# Reshaping a minibinder against dual specificity protein phosphatase 15

The target was dual specificity protein phosphatase 15.

Target sequence: MGNGMTKVLPGLYLGNFIDAKDTDQLGRNKITHIISIHESPQPLLQDITYLRISVADAPEVPIKKHFKECINFIHCCRLNGGNCLVHCFAGISRSTTIVTAYVMTVTGLSWRDVLEAIKATRPIANPNPGFRQQLEEFGWGSSRKLRRQPEGRFGRSPLPAAGAARALL

Starting binder: MKINEKILERAKKAAKSGEPAIVYLIMLLILQRAGVISEDEIDEEDLERLKEKAKEPEGRELIQEVIEAYRKERQ

The two are predicted to dock like this:
């Protein structure tokens, strides 16, 4: 499990930039959606739905501004039977932060518990300290609001950003 | 069939040791109870690998019980 992308939960994978270009892994894991977190453009593969986020791995960067958009993308993908890879360059800080925010939203667990769980399958997962603070703040309010929304209730209902989700359906 | 509350409560008690494998198990159980994942999406091989990572005998026993519960559900 040290090489390649990590299955965090059914339908959700975490990885680095090599994983995002590895067509054998993408095919084997039936990846249909990719969140690509990068500072520079990456080539787009055919038949993959992308969400591209320009975020540097620095503590002061407000990655939290992307949480809702990314969470809706992941959840919509999974509700439609797809498989989502969330990656950044190294698959350590930025992508882990996004996946942690998603899992916090769907479980109600703290970021510390979610990160500890992710480390069971991806030991290198390690959001930078600023991103950890942003996850802490997210857990106080915004994650609960997303979880409670009727259209975006996690489970069998689409998220509130469902305009995009309904377009996919 | 969803995993019952007894197993979840045992997992929470076992998680006090801070063992990552048990925290991961709790995450999966919460996700299944909430309907975010279905029980047939939980791969027995993944649970076996999780059990191998568990350091405490109580944690390993609990993961084995979960494996057996899913195995029974799938028969």
């Amino acid at each position: 499990m040290g090489n390649g992308m990590t299955k965090v939960l059914p339908g959700l994978y975490l990885g680095n930039f090599i994983d995002a270009k590895d067509t054998d892994q993408l095919g084997r894991n039936k990846i249909t959606h990719i969140i690509s977190i990068h500072e520079s453009p990456q080539p787009l593969l055919q038949d993959i739905t992308y969400l591209r986020i320009s975020v540097a791995d620095a503590p002061e960067v407000p990655i939290k501004k992307h949480f809702k958009e990314c969470i809706n993308f992941i959840h919509c993908c999974r509700l439609n039977g797809g498989n989502c890879l969330v990656h950044c360059f190294a698959g350590i800080s930025r992508s882990t932060t996004i996946v942690t925010a998603y899992v916090m939203t769907v479980t109600g667990l703290s970021w510390r518990d979610v990160l500890e769980a992710i480390k069971a399958t991806r030991p290198i997962a390690n959001p930078n300290p600023g991103f950890r603070q942003q996850l802490e703040e997210f857990g106080w309010g915004s994650s609960r609001k997303l979880r409670r929304q009727p259209e975006g209730r996690f489970g069998r209902s689409p998220l509130p950003a469902a305009g995009a989700a309904r377009a996919l359906l | 069939m969803k995993i019952n509350e007894k197993i979840l409560e045992r997992a929470k008690k076992a998680a006090k040791s801070g063992e990552p494998a048990i925290v991961y198990l709790i995450m999966l159980l919460i996700l299944q109870r909430a309907g975010v994942i279905s029980e047939d999406e939980i791969d027995e091989e993944d649970l076996e690998r999780l059990k191998e990572k568990a350091k405490e005998p109580e944690g390993r026993e609990l993961i084995q019980e979960v494996i057996e519960a899913y195995r029974k559900e799938r028969q």

All structures and binding outcomes described here were computed, not measured.

## The binder's second helix, flanking loops and third helix

The first design combined the binder swaps Gly18→Tyr, Val23→Trp, Ile37→Asp and Asp46→Trp. In the loops, Gly18 had grazed target Glu116 and Ile37 had rested on target Pro10. Val23, in the second helix, had lain against target Asp113 and Ala117, while Asp46, in the third, had formed a salt bridge with target Lys7. Predicted binding was greatly reduced from the start. No reliable bound arrangement emerged, and added bulk, a charge beside Pro10 or the lost salt bridge could each have contributed.

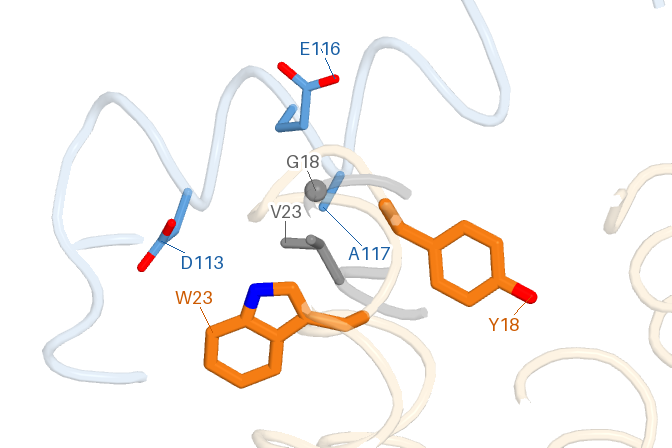
Val23→Trp and Gly18→Tyr are laid onto the earlier pose, with old side chains in gray, new ones in orange and target Asp113, Glu116 and Ala117 in blue. Here and below, any dashes link polar atoms that lie close in one sampled model; a bond that most other predictions lack is treated as absent in the text.

Val36→Ala trimmed a binder loop residue whose backbone had hydrogen-bonded to target Arg78. The swap was computed to be highly unfavorable, leaving the binder's placement uncertain. Alanine has the same backbone groups, so that bond alone did not explain the result; valine may have helped hold the loop in shape.

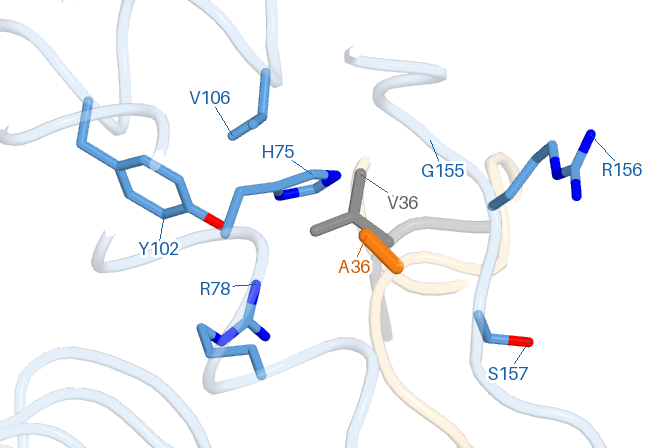
Val36→Ala is shown with target residues including His75, Arg78, Tyr102 and Val106.

Gly18→Ser and Leu28→Gln changed binder residues that had only brushed target Glu116 and Pro10, respectively. The pair was expected to hurt binding badly, and gave no dependable complex. The loop may have needed glycine's backbone freedom, or the second helix a nonpolar side chain at position 28.

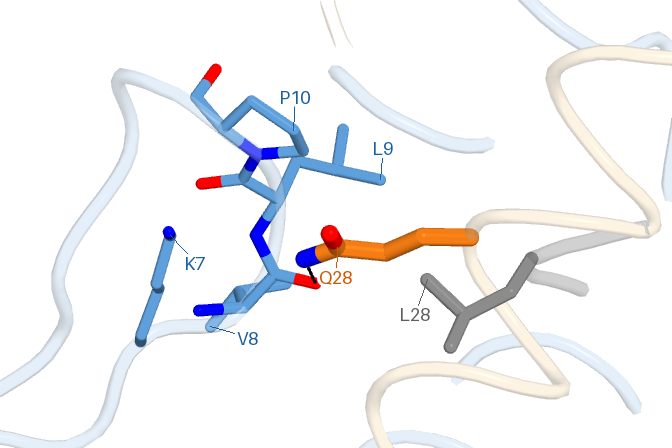
Leu28→Gln appears beside target Lys7, Val8, Leu9 and Pro10.

Ala21→Val and Leu50→Trp enlarged residues in the binder's second and third helices, both previously in faint contact with target Ala120. This was predicted to be severely damaging. The binder found no convincing position, perhaps because the space around Ala120 could not take the extra volume.

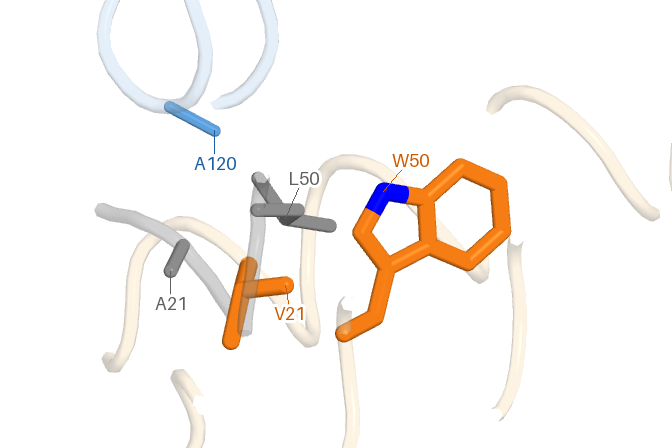
Ala21→Val and Leu50→Trp are drawn with target Ala120.

Lys53→Tyr replaced a residue in the binder's third helix that had hydrogen-bonded to the backbone of target Ala120. Predicted binding was sharply reduced, and no new contacts could be trusted. A rigid aromatic ring probably could not put its hydroxyl where the flexible lysine had put its amino group.

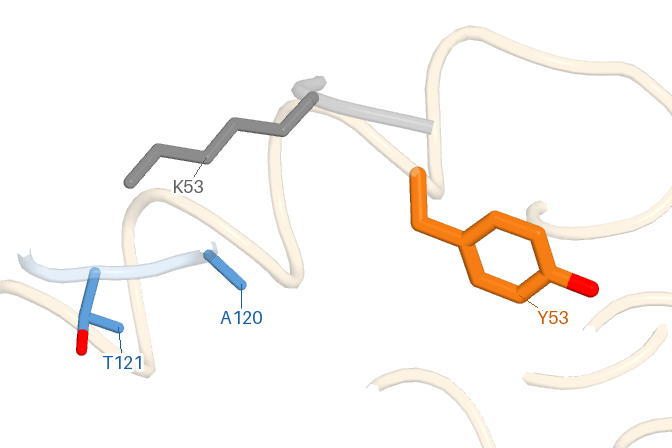
Lys53→Tyr is laid onto the earlier pose beside target Ala120 and Thr121.

The next design carried Gly18→Leu, Val23→Leu, Leu28→Ile and Leu31→Phe. Binder Gly18 and Leu28 had skimmed target Glu116 and Pro10, Val23 had met target Asp113 and Ala117, and Leu31 had nestled among target Leu9, Val106 and Thr107. The set was computed to be very unfavorable, with no well-defined complex. All the replacements were nonpolar, which suggested a problem of size or shape, though no single swap could be blamed.

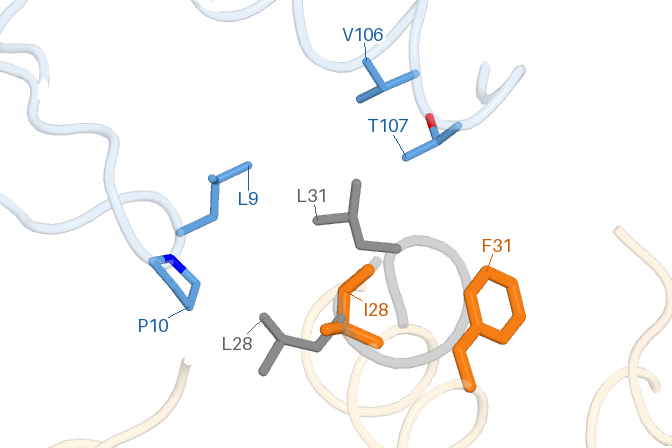
Leu31→Phe and Leu28→Ile are overlaid on the earlier pose with target Leu9, Pro10, Val106 and Thr107.

Ile30→Leu altered a residue in the binder's second helix that had leaned on target Thr107 and Leu109. Predicted binding was essentially unchanged. Leucine touched the same residues, so this patch apparently accepted either branching pattern. The swap was not kept.

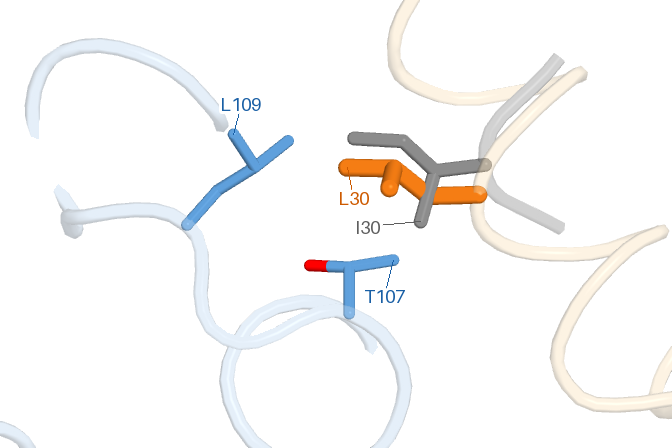
Ile30→Leu is shown against target Thr107 and Leu109.

Asp43→Glu, Asp46→Arg, Arg49→His and Leu50→Val changed the binder's third helix and the loop before it. Asp43 had grazed target Lys7, the salt-bridge partner of Asp46; Leu50 had brushed target Ala120, and Arg49 had made no lasting contact. Together they were expected to hurt greatly, and the binder could not be placed with confidence. Turning attraction to Lys7 into repulsion was a plausible cause, though it was not isolated. The starting sequence remained the best design so far.

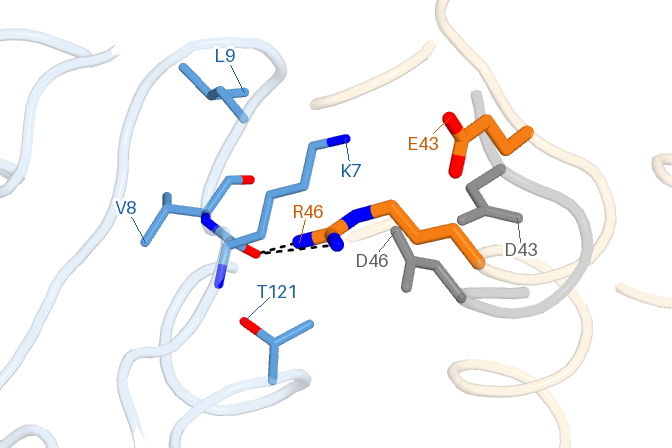
Asp46→Arg and Asp43→Glu appear with target Lys7, Val8, Leu9 and Thr121.

## The target helix around Glu116 and neighboring surfaces

Val23→Lys put a positive charge in the binder's second helix, where valine had touched target Asp113 and Ala117. Predicted binding was greatly improved. The lysine lay along target Glu116 and Ala117, where its hydrocarbon stem probably preserved packing while its charge suited the nearby acids. This became the best design so far.

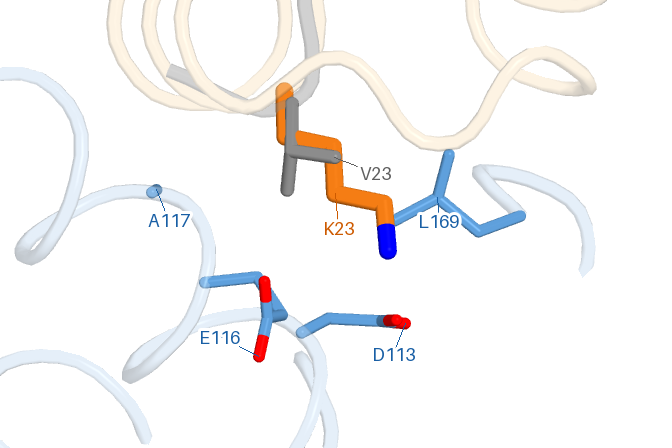
Val23→Lys is drawn with target Asp113, Glu116, Ala117 and Leu169.

On that background, Lys12→Ile changed a residue in the binder's first helix that had no persistent target contact. The swap was predicted to be tolerated, with no clear gain. Isoleucine reached target Ala164, but this small nonpolar contact seemed to add little, and the design was set aside.

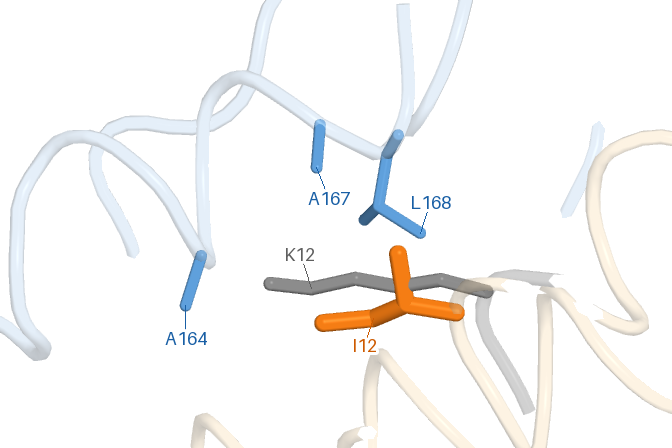
Lys12→Ile appears near target Ala164, Ala167 and Leu168.

Leu8→Phe came together with Pro20→Arg. Binder Leu8, in the first helix, had not engaged the target, while Pro20, in the second, had rested on target Ala120. The pair was computed to be favorable relative to the best design so far. Phe8 stayed out of the interface, whereas Arg20 lay across target Glu116, Lys119 and Ala120 and formed a salt bridge with Glu116. That attraction may have outweighed the like charge of Lys119, although an indirect contribution from Phe8 could not be excluded. Both swaps were carried forward with Lys23.

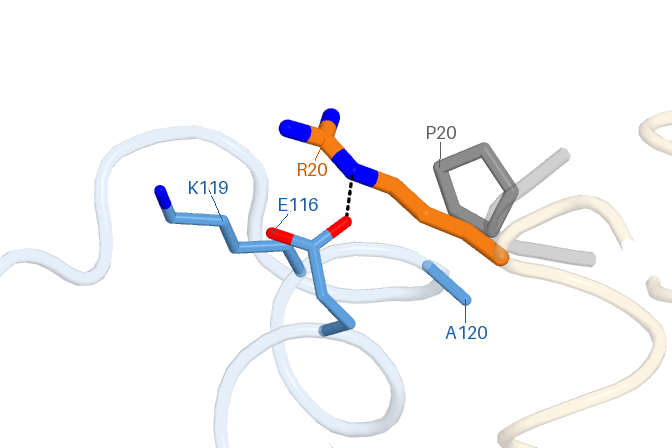
Pro20→Arg is shown with target Glu116, Lys119 and Ala120.

Next came Arg20→Glu, Leu31→Ala, Ile37→Leu and Leu50→Met. Binder Arg20 had paired with target Glu116, and Leu31 had sat among target Leu9, Val106 and Thr107. Ile37 had covered target Pro10, and Leu50 had skimmed target Ala120. The combination was predicted to be very damaging.

Glu20 kept arginine's neighbors without the salt bridge, and Ala31 only grazed Thr107, while Leu37 still met Pro10 and Met50 pressed against Ala120. The binder also shifted, so its unchanged Tyr24 lost a hydrogen bond to the backbone of target Val8, along with its packing against Val8 and Ala120. The charge reversal and the gap left at position 31 were likely contributors.

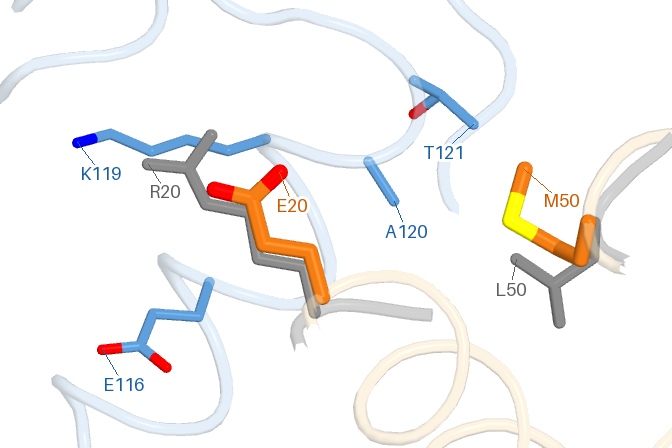
Arg20→Glu and Leu50→Met are drawn with target Glu116, Lys119, Ala120 and Thr121.

Another design combined Lys23→Val, Tyr24→Val, Leu31→Met and Ile37→Met. In the best design so far, binder Lys23 had formed a salt bridge with target Asp113. Tyr24 had hydrogen-bonded to the backbone of target Val8 and touched target Ala117, Ala120 and Thr121. Leu31 had met target Leu9, Val106 and Thr107, and Ile37 target Pro10. Predicted binding was reduced by a wide margin.

The binder docked differently, with Val23 on target Val8, Val24 on target Pro10 and Leu168, Met31 on target Thr107, Leu109 and Ala165, and Met37 also on Ala165. Valine could supply neither the salt bridge nor the hydrogen bond, which may have helped fix the earlier orientation. Neither this set nor the previous one was kept.

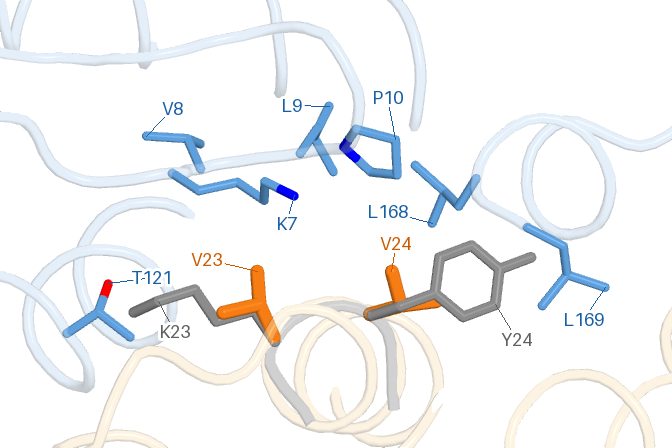
Tyr24→Val and Lys23→Val are shown with the old binder laid onto the new pose, near target residues including Val8, Pro10, Thr121 and Leu168.

## The rim of the interface and the residues behind it

Glu52→Arg reversed a charge in the binder's third helix, where glutamate had made no stable contact with the target. Predicted binding was about the same. Arginine found no partner either, which probably explained the indifference, and Glu52 was retained.

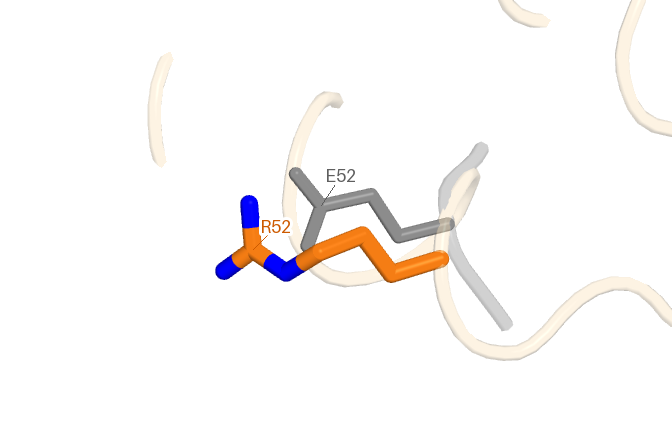
Glu52→Arg is shown with no target residue close enough to draw.

Lys12→Ile, Ile22→Met, Ile26→Val and Ile42→Val changed binder residues in the first helix, the second helix and the following loop, none of which had consistently touched the target. The set was predicted to be advantageous over the best design so far, and all were kept. Only Ile12 gained a contact, with target Leu168. Since Lys12→Ile alone had made little difference on an earlier background, the contacts did not fully explain the gain; adjusted packing within the binder may have played a part.

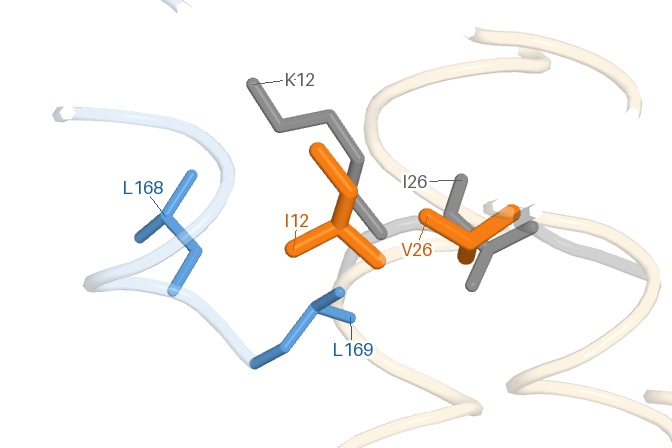
Lys12→Ile and Ile26→Val appear with target Leu168 and Leu169.

## The interface as a whole

That last design was the best overall, with predicted binding greatly improved over the start and a confidently modelled interface. It carried Leu8→Phe, Lys12→Ile, Pro20→Arg, Ile22→Met, Val23→Lys, Ile26→Val and Ile42→Val.

Final binder: MKINEKIFERAIKAAKSGERAMKYLVMLLILQRAGVISEDEVDEEDLERLKEKAKEPEGRELIQEVIEAYRKERQ

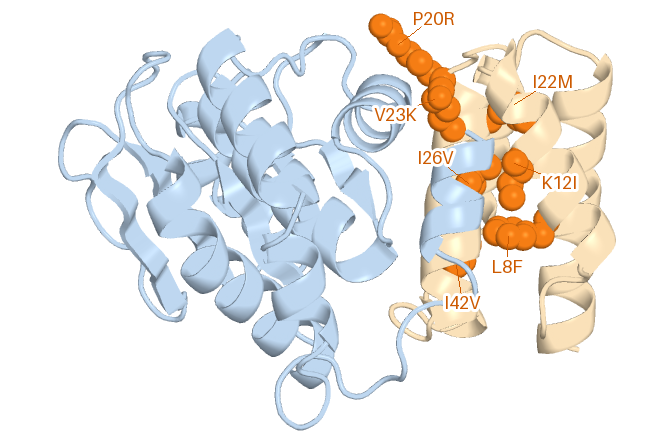
The whole final complex is shown with the target in pale blue, the binder in pale orange and side chains that differ from the start as orange spheres.

The predictions favored long, positive side chains facing target Asp113 and Glu116: most clearly lysine at binder position 23, and probably arginine at 20. They also favored keeping binder Tyr24, whose ring and hydroxyl spanned the target's Val8 strand and Ala117 helix. Nonpolar binder residues Met27, Ile30 and Leu31 covered the target patch formed by Leu9, Val103, Val106, Thr107 and Leu109, with leucine equally acceptable at 30.

Around that center, the favored designs retained binder Val36 by target Arg78, Ile37 and Glu41 on target Pro10, acidic Asp46 opposite target Lys7, and Lys53 bonded to the backbone of target Ala120. The predictions argued directly against alanine at binder position 36 and tyrosine at 53. Less certainly, because those swaps came in groups, they argued against replacing Gly18, crowding positions 21 and 50, reversing the charge of Arg20 or Asp46, shrinking Tyr24 or reshaping Leu31.